Researcher: The target is a metal-sulfur cluster assembly factor from Actinomycetota, possibly just one domain of it: MSEHRLDEPVYDALRQIIDPCSAASASPMNLVEMGLIDKVNYSADDSRVDVFLRLTSPQCLMIAYMTKAARRLISEIPGVQQVEVHADSGLDWAPSMIHEEAKHRRRLQLEVLAASHSTSSESCTAHPDLATTS

The starting minibinder is: SLYERYVKLAKKFLKEEGLKDVRVLSNPYFYDFVGVALRDPEDPDSFYVAFLRLYPGFIELGSFPVGEPKHEKILKKEAEEIMEEFLEYLKQQ

Backbone model:
Amino acid sequence: MSEHRLDEPVYDALRQIIDPCSAASASPMNLVEMGLIDKVNYSADDSRVDVFLRLTSPQCLMIAYMTKAARRLISEIPGVQQVEVHADSGLDWAPSMIHEEAKHRRRLQLEVLAASHSTSSESCTAHPDLATTS
Amino acid sequence: SLYERYVKLAKKFLKEEGLKDVRVLSNPYFYDFVGVALRDPEDPDSFYVAFLRLYPGFIELGSFPVGEPKHEKILKKEAEEIMEEFLEYLKQQ
Repeated sequence: MSEHRLDEPVYDALRQIIDPCSAASASPMNLVEMGLIDKVNYSADDSRVDVFLRLTSPQCLMIAYMTKAARRLISEIPGVQQVEVHADSGLDWAPSMIHEEAKHRRRLQLEVLAASHSTSSESCTAHPDLATTS
Repeated sequence: SLYERYVKLAKKFLKEEGLKDVRVLSNPYFYDFVGVALRDPEDPDSFYVAFLRLYPGFIELGSFPVGEPKHEKILKKEAEEIMEEFLEYLKQQ
């Protein structure tokens, strides 16, 4: 079948890592469903995995964290002796790269939270307008 | 947009408070939060994040570690205090 099946343990490991920016949102997303994984290469001859990250911005603060987490989890896979993680320029990611199941989950979670706010509130607390003007 | 305004206000607030080593954490797709990240001084790969999650009609404060910060209790307290002060700053704007 396809070569992607040879990479499935690596993708399972990457799914255990939550993108920290998404973790602050109502809809946490793992690296895979967030569209942060460009590709994974496995070399059986070298027992080596190369992970290519697609960053959401050029100023991604969390590169070192994601790299360290990926190396740790992927190194636990039997038969993997070497792990390299490569980050791109942070210019290619777009929201369209988020997996549809994650987008759907986010829409549902936001709808539930919006419905729960229907309790009358007269508070002068900052009123977040989640609709942007741009 | 309100989200864009809050991100700009967060950067302005941090500058006015002299918090040069604190970074605003935001992503335009996740327009339902604005946060800050405090780096662990002894582990540059670890942080403590505090954030305001923005819902229609209310704001929720939350926080969590990223990685395994060695000074977690101190960083948690500082991060949450920064976001509580930012929330008060927003009320004055």

Where does it sit?

Modeller: Its strands and loops cover the target's loop from Pro20 to Ser27, reaching the target's Leu61 to Lys68 on one side and the helix carrying Arg106 on the other. Structures and outcomes here are all computed, with each mutation judged from a predicted interface rather than measured.

Researcher: What does F30Y do?

Modeller: The binder's loop residue Phe30 nestles against the target's Ser22, Ser25, Met29, Met34 and Arg106. Tyrosine is predicted to destabilize the complex greatly. It keeps those neighbours, but contacts elsewhere disappear, including the binder's Tyr29 backbone hydrogen bond to the target's Arg106. The hydroxyl may fit poorly beside the methionines.

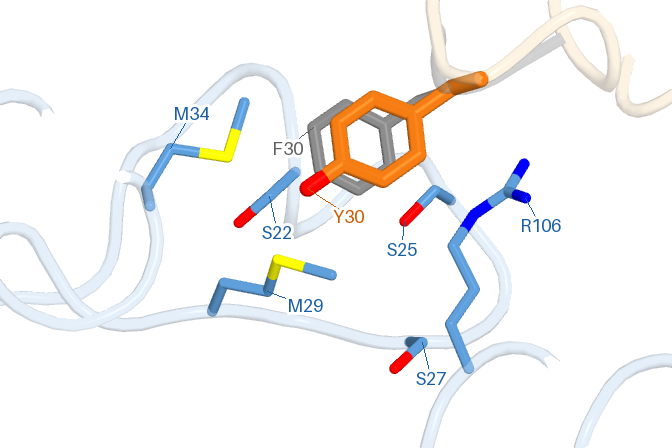
F30Y near the target's Met29, Met34 and Arg106, with the old side chain gray, the new one orange and target residues blue. The close-ups each come from a single predicted structure, whose polar contacts are dashed; the text counts only contacts that most of the models share.

Researcher: And D43A+F51M+F64Q?

Modeller: The binder's Asp43 forms a salt bridge with the target's Lys68, while its Phe51 and Phe64 cover the target's Ala24, with Phe64 also reaching Ala23. This comes out far behind in the prediction. The bridge goes, Met51 keeps its contact, and Gln64 trades packing for a hydrogen bond to the Ala23 backbone. Lost nonpolar cover may matter, but no mutation is isolated.

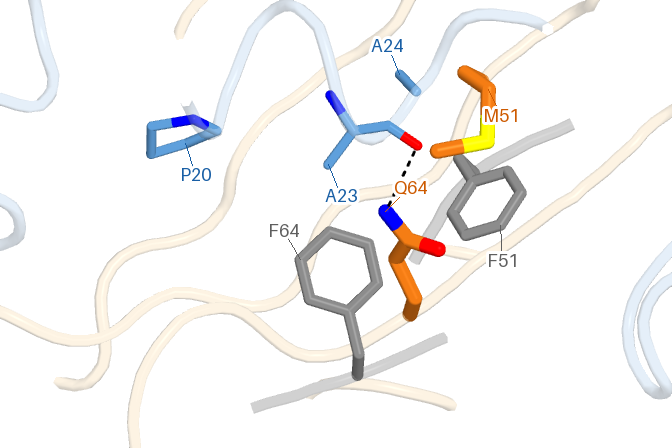
F64Q and F51M with the target's Pro20, Ala23 and Ala24.

Researcher: What about F30N?

Modeller: This replaces the ring lying against the target's Met29 and Met34. A much weaker binder is expected, with no reliable placement on the target. A short polar amide probably cannot fill the ring's space.

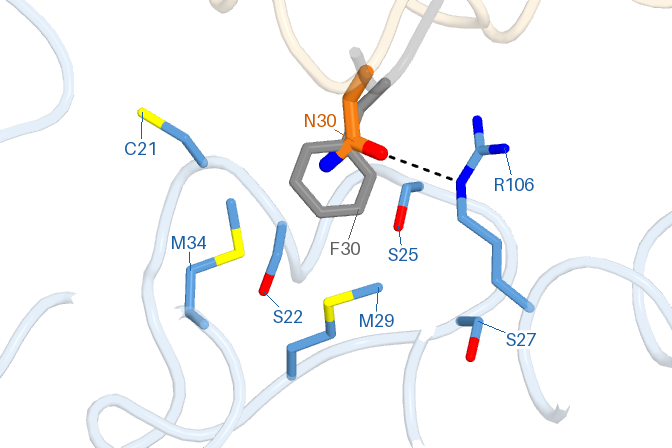
F30N with the target's Ser22, Met29, Met34 and Arg106.

Researcher: How does F33L fare?

Modeller: Phe33, on the binder's second strand, touches the target's Cys21, Ala24 and Ser25. Leucine comes out behind in the prediction. It retains Ala24 and Ser25 but misses Cys21, suggesting that reach matters as well as hydrophobicity.

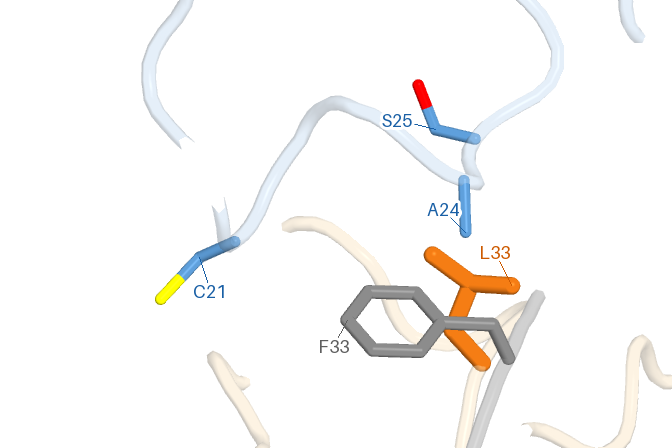
F33L with the target's Cys21, Ala24 and Ser25.

Researcher: What happens with E4L+F47W+K91N?

Modeller: The binder's Phe47 rests on the target's Leu61 and Met62, while its helical Glu4 and Lys91 make no lasting target contact. The set is predicted to destabilize the complex severely, leaving its arrangement uncertain. Tryptophan may be too bulky, though the helix mutations could contribute.

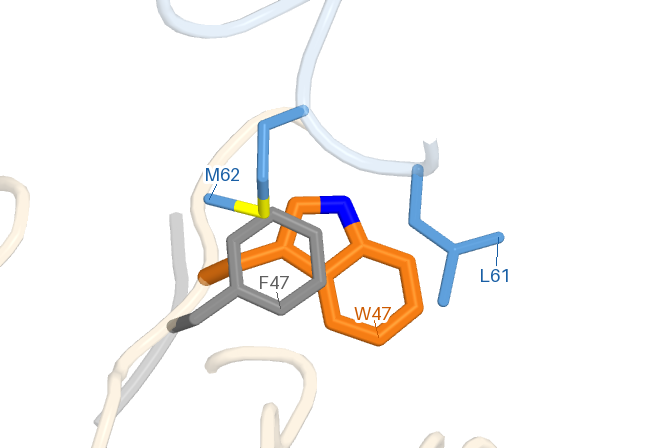
F47W with the target's Leu61 and Met62.

Researcher: And V66Y?

Modeller: Val66, on the binder's fourth strand, sits against the target's Pro20 and Tyr65. The prediction puts tyrosine far behind. The binder shifts, Tyr66 finds no stable partner, and its Phe64 leaves the target's Ala24. The ring is probably too large for this spot.

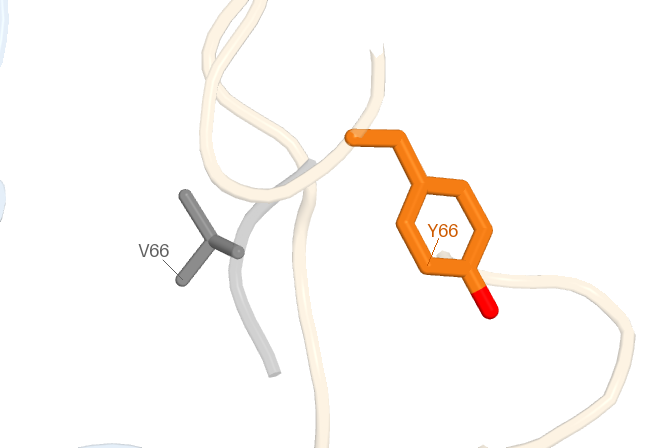
V66Y, with the old binder laid onto the new pose and no target residue close enough to draw.

Researcher: What does F30Q give?

Modeller: It again removes the ring between the target's serines and methionines. The variant is expected to be a far weaker binder, and has no dependable pose. Tyrosine, asparagine and glutamine all add polarity, so this site seems to prefer a wholly nonpolar ring.

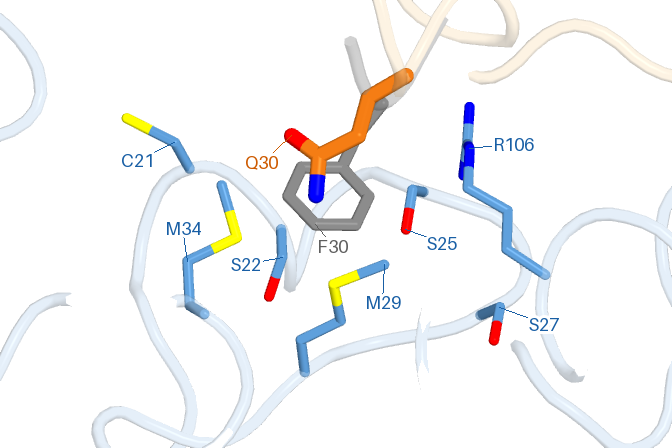
F30Q with the target's Ser25, Met29, Met34 and Arg106.

Researcher: How about L90P?

Modeller: Leu90, in the binder's second helix, has no persistent target contact. Proline is predicted to destabilize the complex sharply, and no clear binding mode emerges. Contacts don't explain this, but proline lacks the backbone NH a helix needs and may disturb the fold.

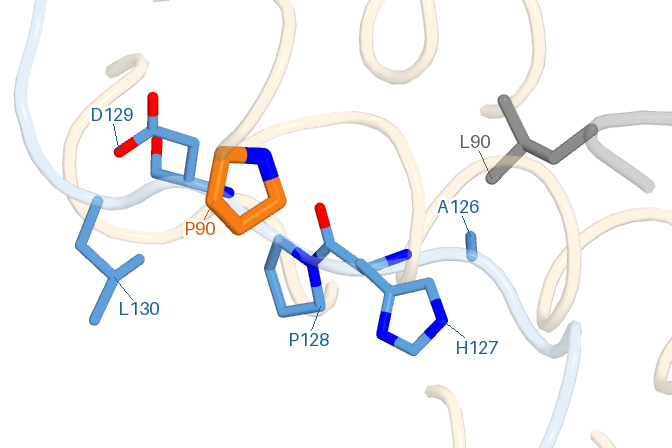
L90P laid onto the earlier design's pose, with the target's Ala126 to Leu130.

Researcher: And D45E+R53K+V66S?

Modeller: The binder's Asp45 touches the target's Ala64 and Lys68, its Arg53 hydrogen-bonds to the target's Ala24 backbone, and its Val66 meets the target's Pro20 and Tyr65. Together the mutations come out far behind in the prediction, without a trustworthy pose. Preserving charge may not preserve geometry, and serine offers little nonpolar surface, but their effects cannot be separated.

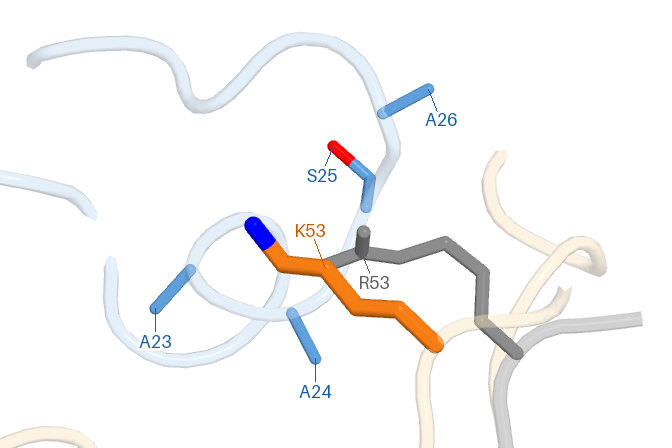
R53K with the target's Ala23 to Ala26.

Researcher: What about L25Y?

Modeller: Leu25, on the binder's first strand, leans on the target's Cys21. Expect a much weaker binder: the prediction cannot place it with confidence. A long, rigid side chain may crowd the target's loop.

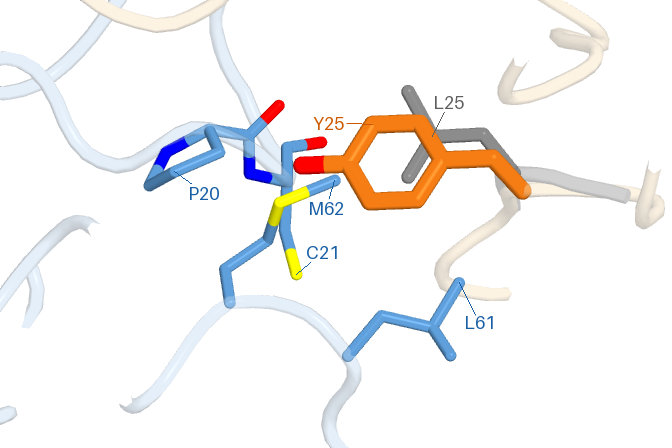
L25Y with the target's Pro20, Cys21, Leu61 and Met62.

Researcher: How does S26I+Y31W+D45V do?

Modeller: All are in binder loops. Ser26 grazes the target's Cys21, Tyr31 brushes its Arg106 and Leu110, and Asp45 lies against its Ala64 and Lys68. A large destabilization is predicted, with no settled pose. Added bulk could distort the loops, and valine removes a negative charge near Lys68, but the cause is unresolved.

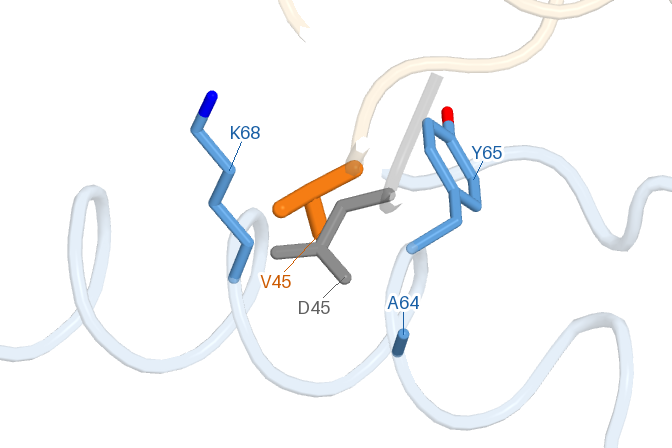
D45V with the target's Ala64, Tyr65 and Lys68.

Researcher: And L61K?

Modeller: The binder's own Leu61, on its fourth strand, makes no regular contact with the target. Lysine is predicted to stabilize the complex, so this replaces the starting design as the current lead. Lys61 has no steady partner either, and the binder's Pro56 loses its packing on the target's His117, so contacts don't explain the gain.

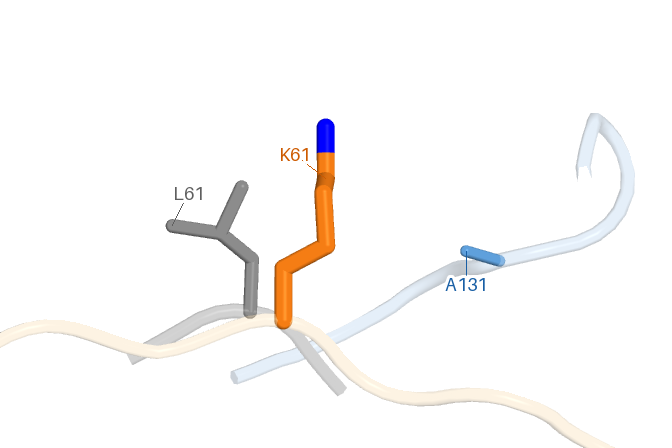
L61K with the target's Ala131.

Researcher: What does Y29Q+G57Y+K91I do to that lead?

Modeller: The binder's Tyr29 lies against the target's Pro95, Ile98 and Arg106, with a backbone hydrogen bond to Arg106. Its Gly57 has no steady partner, and its Lys91 here touches the target's Pro128. The variant falls far behind in the prediction. The pose moves, Gln29 keeps only Pro95, and Ile91 loses contact, although Tyr57 reaches the target's His117. Losing the Tyr29 ring is a plausible cause, though not an isolated one.

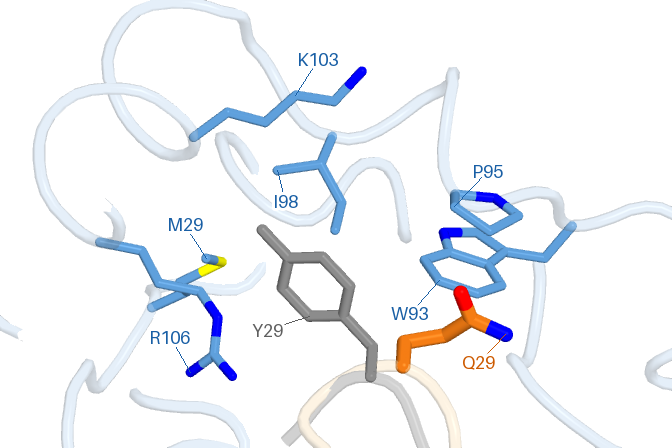
Y29Q with the target's Pro95, Ile98 and Arg106.

Researcher: What about F58K+P65A+E72K?

Modeller: The binder's Phe58, on the fourth strand, touches the target's His117. Pro65 on that strand and Glu72 in the second helix lack lasting target contacts. This is expected to be a stronger binder and becomes the current lead, retaining L61K. The pose shifts, yet none of the new residues steadily touches the target. Removing proline might regularize the strand, or added positive charge might suit this acidic target, but neither is tested alone.

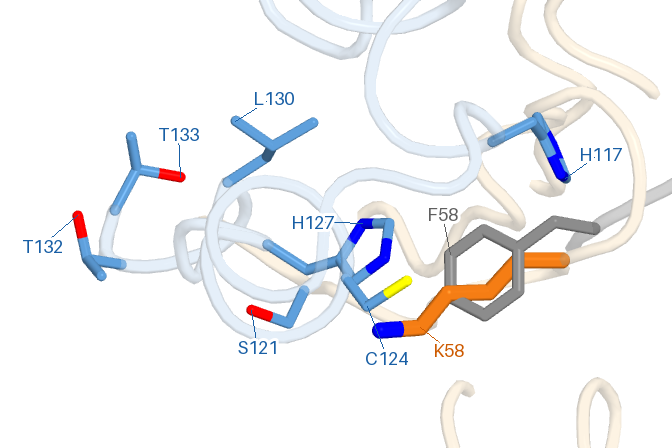
F58K with the target's His117, Ser121 and Cys124.

Researcher: And F33T+G62M+A65T?

Modeller: The binder's Phe33 covers the target's Cys21, Ala24 and Ser25, while its Gly62 and Ala65 have no consistent partners. The combination is predicted to destabilize the complex heavily. The binder moves, its Met62 gains the target's Ala24, and Thr33 misses Cys21. That echoes F33L, though the other mutations may share responsibility.

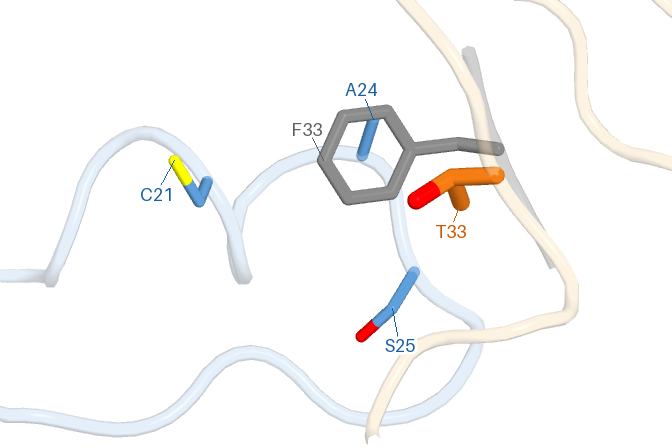
F33T with the target's Cys21, Ala24 and Ser25.

Researcher: How does D45N+S63Y+F64W compare?

Modeller: The binder's Asp45 meets the target's Ala64 and Lys68, its Phe64 spans the target's Ala23 and Ala24, and its Ser63 has no steady contact. This trial comes out behind in the prediction. Asn45 keeps its neighbours without the charge, Tyr63 skims the target's His127, and Trp64 holds only Ala23. New contacts with the target's Trp93 and His117 appear, but perhaps cannot offset the lost charge or Ala24 packing.

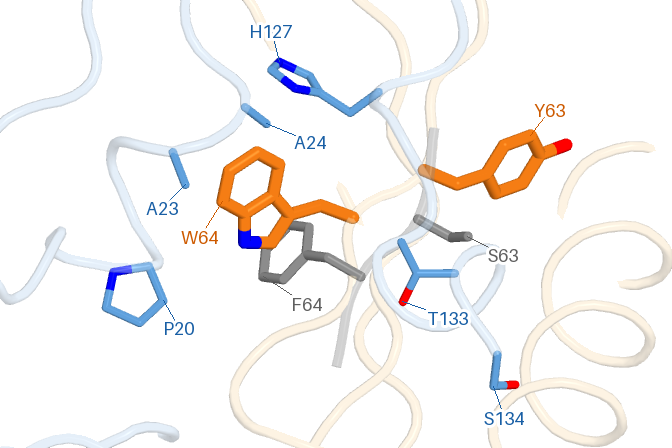
F64W and S63Y with the target's Ala23, Ala24 and His127.

Researcher: And E17K?

Modeller: Glu17, in the binder's first helix, does not engage the target. The prediction is essentially unchanged, so the current lead stays. Lysine makes no lasting contact either, suggesting that extra positive charge does not help just anywhere.

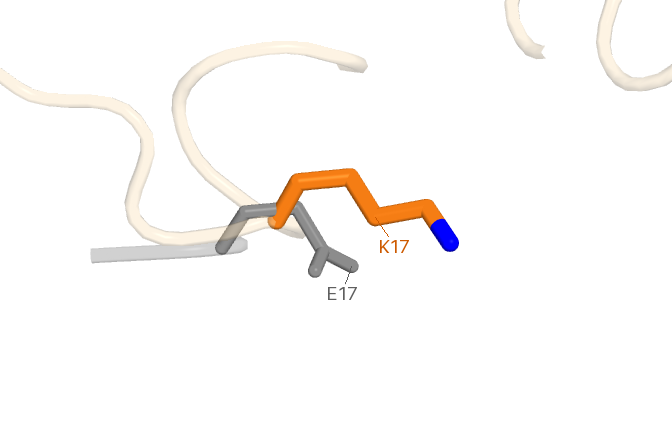
E17K, with no target residue close enough to draw.

Researcher: Which design is best overall?

Modeller: The one carrying F58K+L61K+P65A+E72K, which has a confidently modelled interface and comes out far ahead of the start in the prediction: SLYERYVKLAKKFLKEEGLKDVRVLSNPYFYDFVGVALRDPEDPDSFYVAFLRLYPGKIEKGSFAVGEPKHKKILKKEAEEIMEEFLEYLKQQ

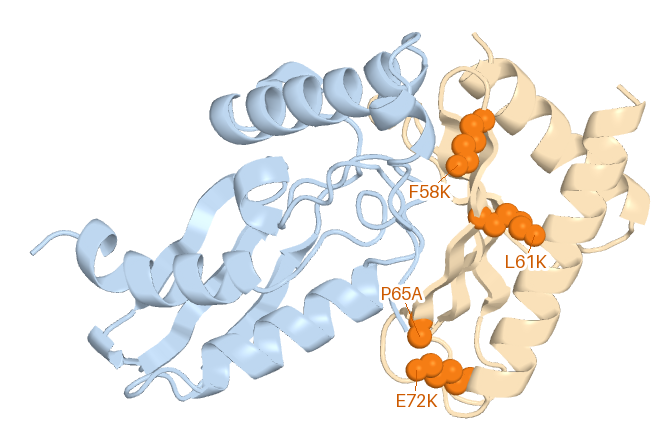
The final complex, with the target pale blue, the binder pale orange and side chains that differ from the start as orange spheres.

Researcher: So what does this target want from a binder?

Modeller: The predictions favor nonpolar cover over the target's loop from Pro20 to Ser25. Single mutations support the binder's Phe30 against the target's methionines, Phe33 reaching Cys21, and compact Val66 beside Pro20. They also favor Leu25 over tyrosine, although its contact is not steady in the final design.

Combined mutations suggest, less firmly, keeping the binder's aromatic Tyr29, Phe47, Phe51 and Phe64, acidic Asp45 near the target's Lys68, and Arg53 bonding to the target's backbone. The binder's Asp32 forms a salt bridge with the target's Arg106, but is untested.

The predicted gains come from binder positions that end up outside the steady interface, with lysines at 58, 61 and 72 and alanine at 65. The predictions argue against polar or smaller replacements for the central phenylalanines, bulky rings at binder positions 25 and 66, and proline at helical position 90.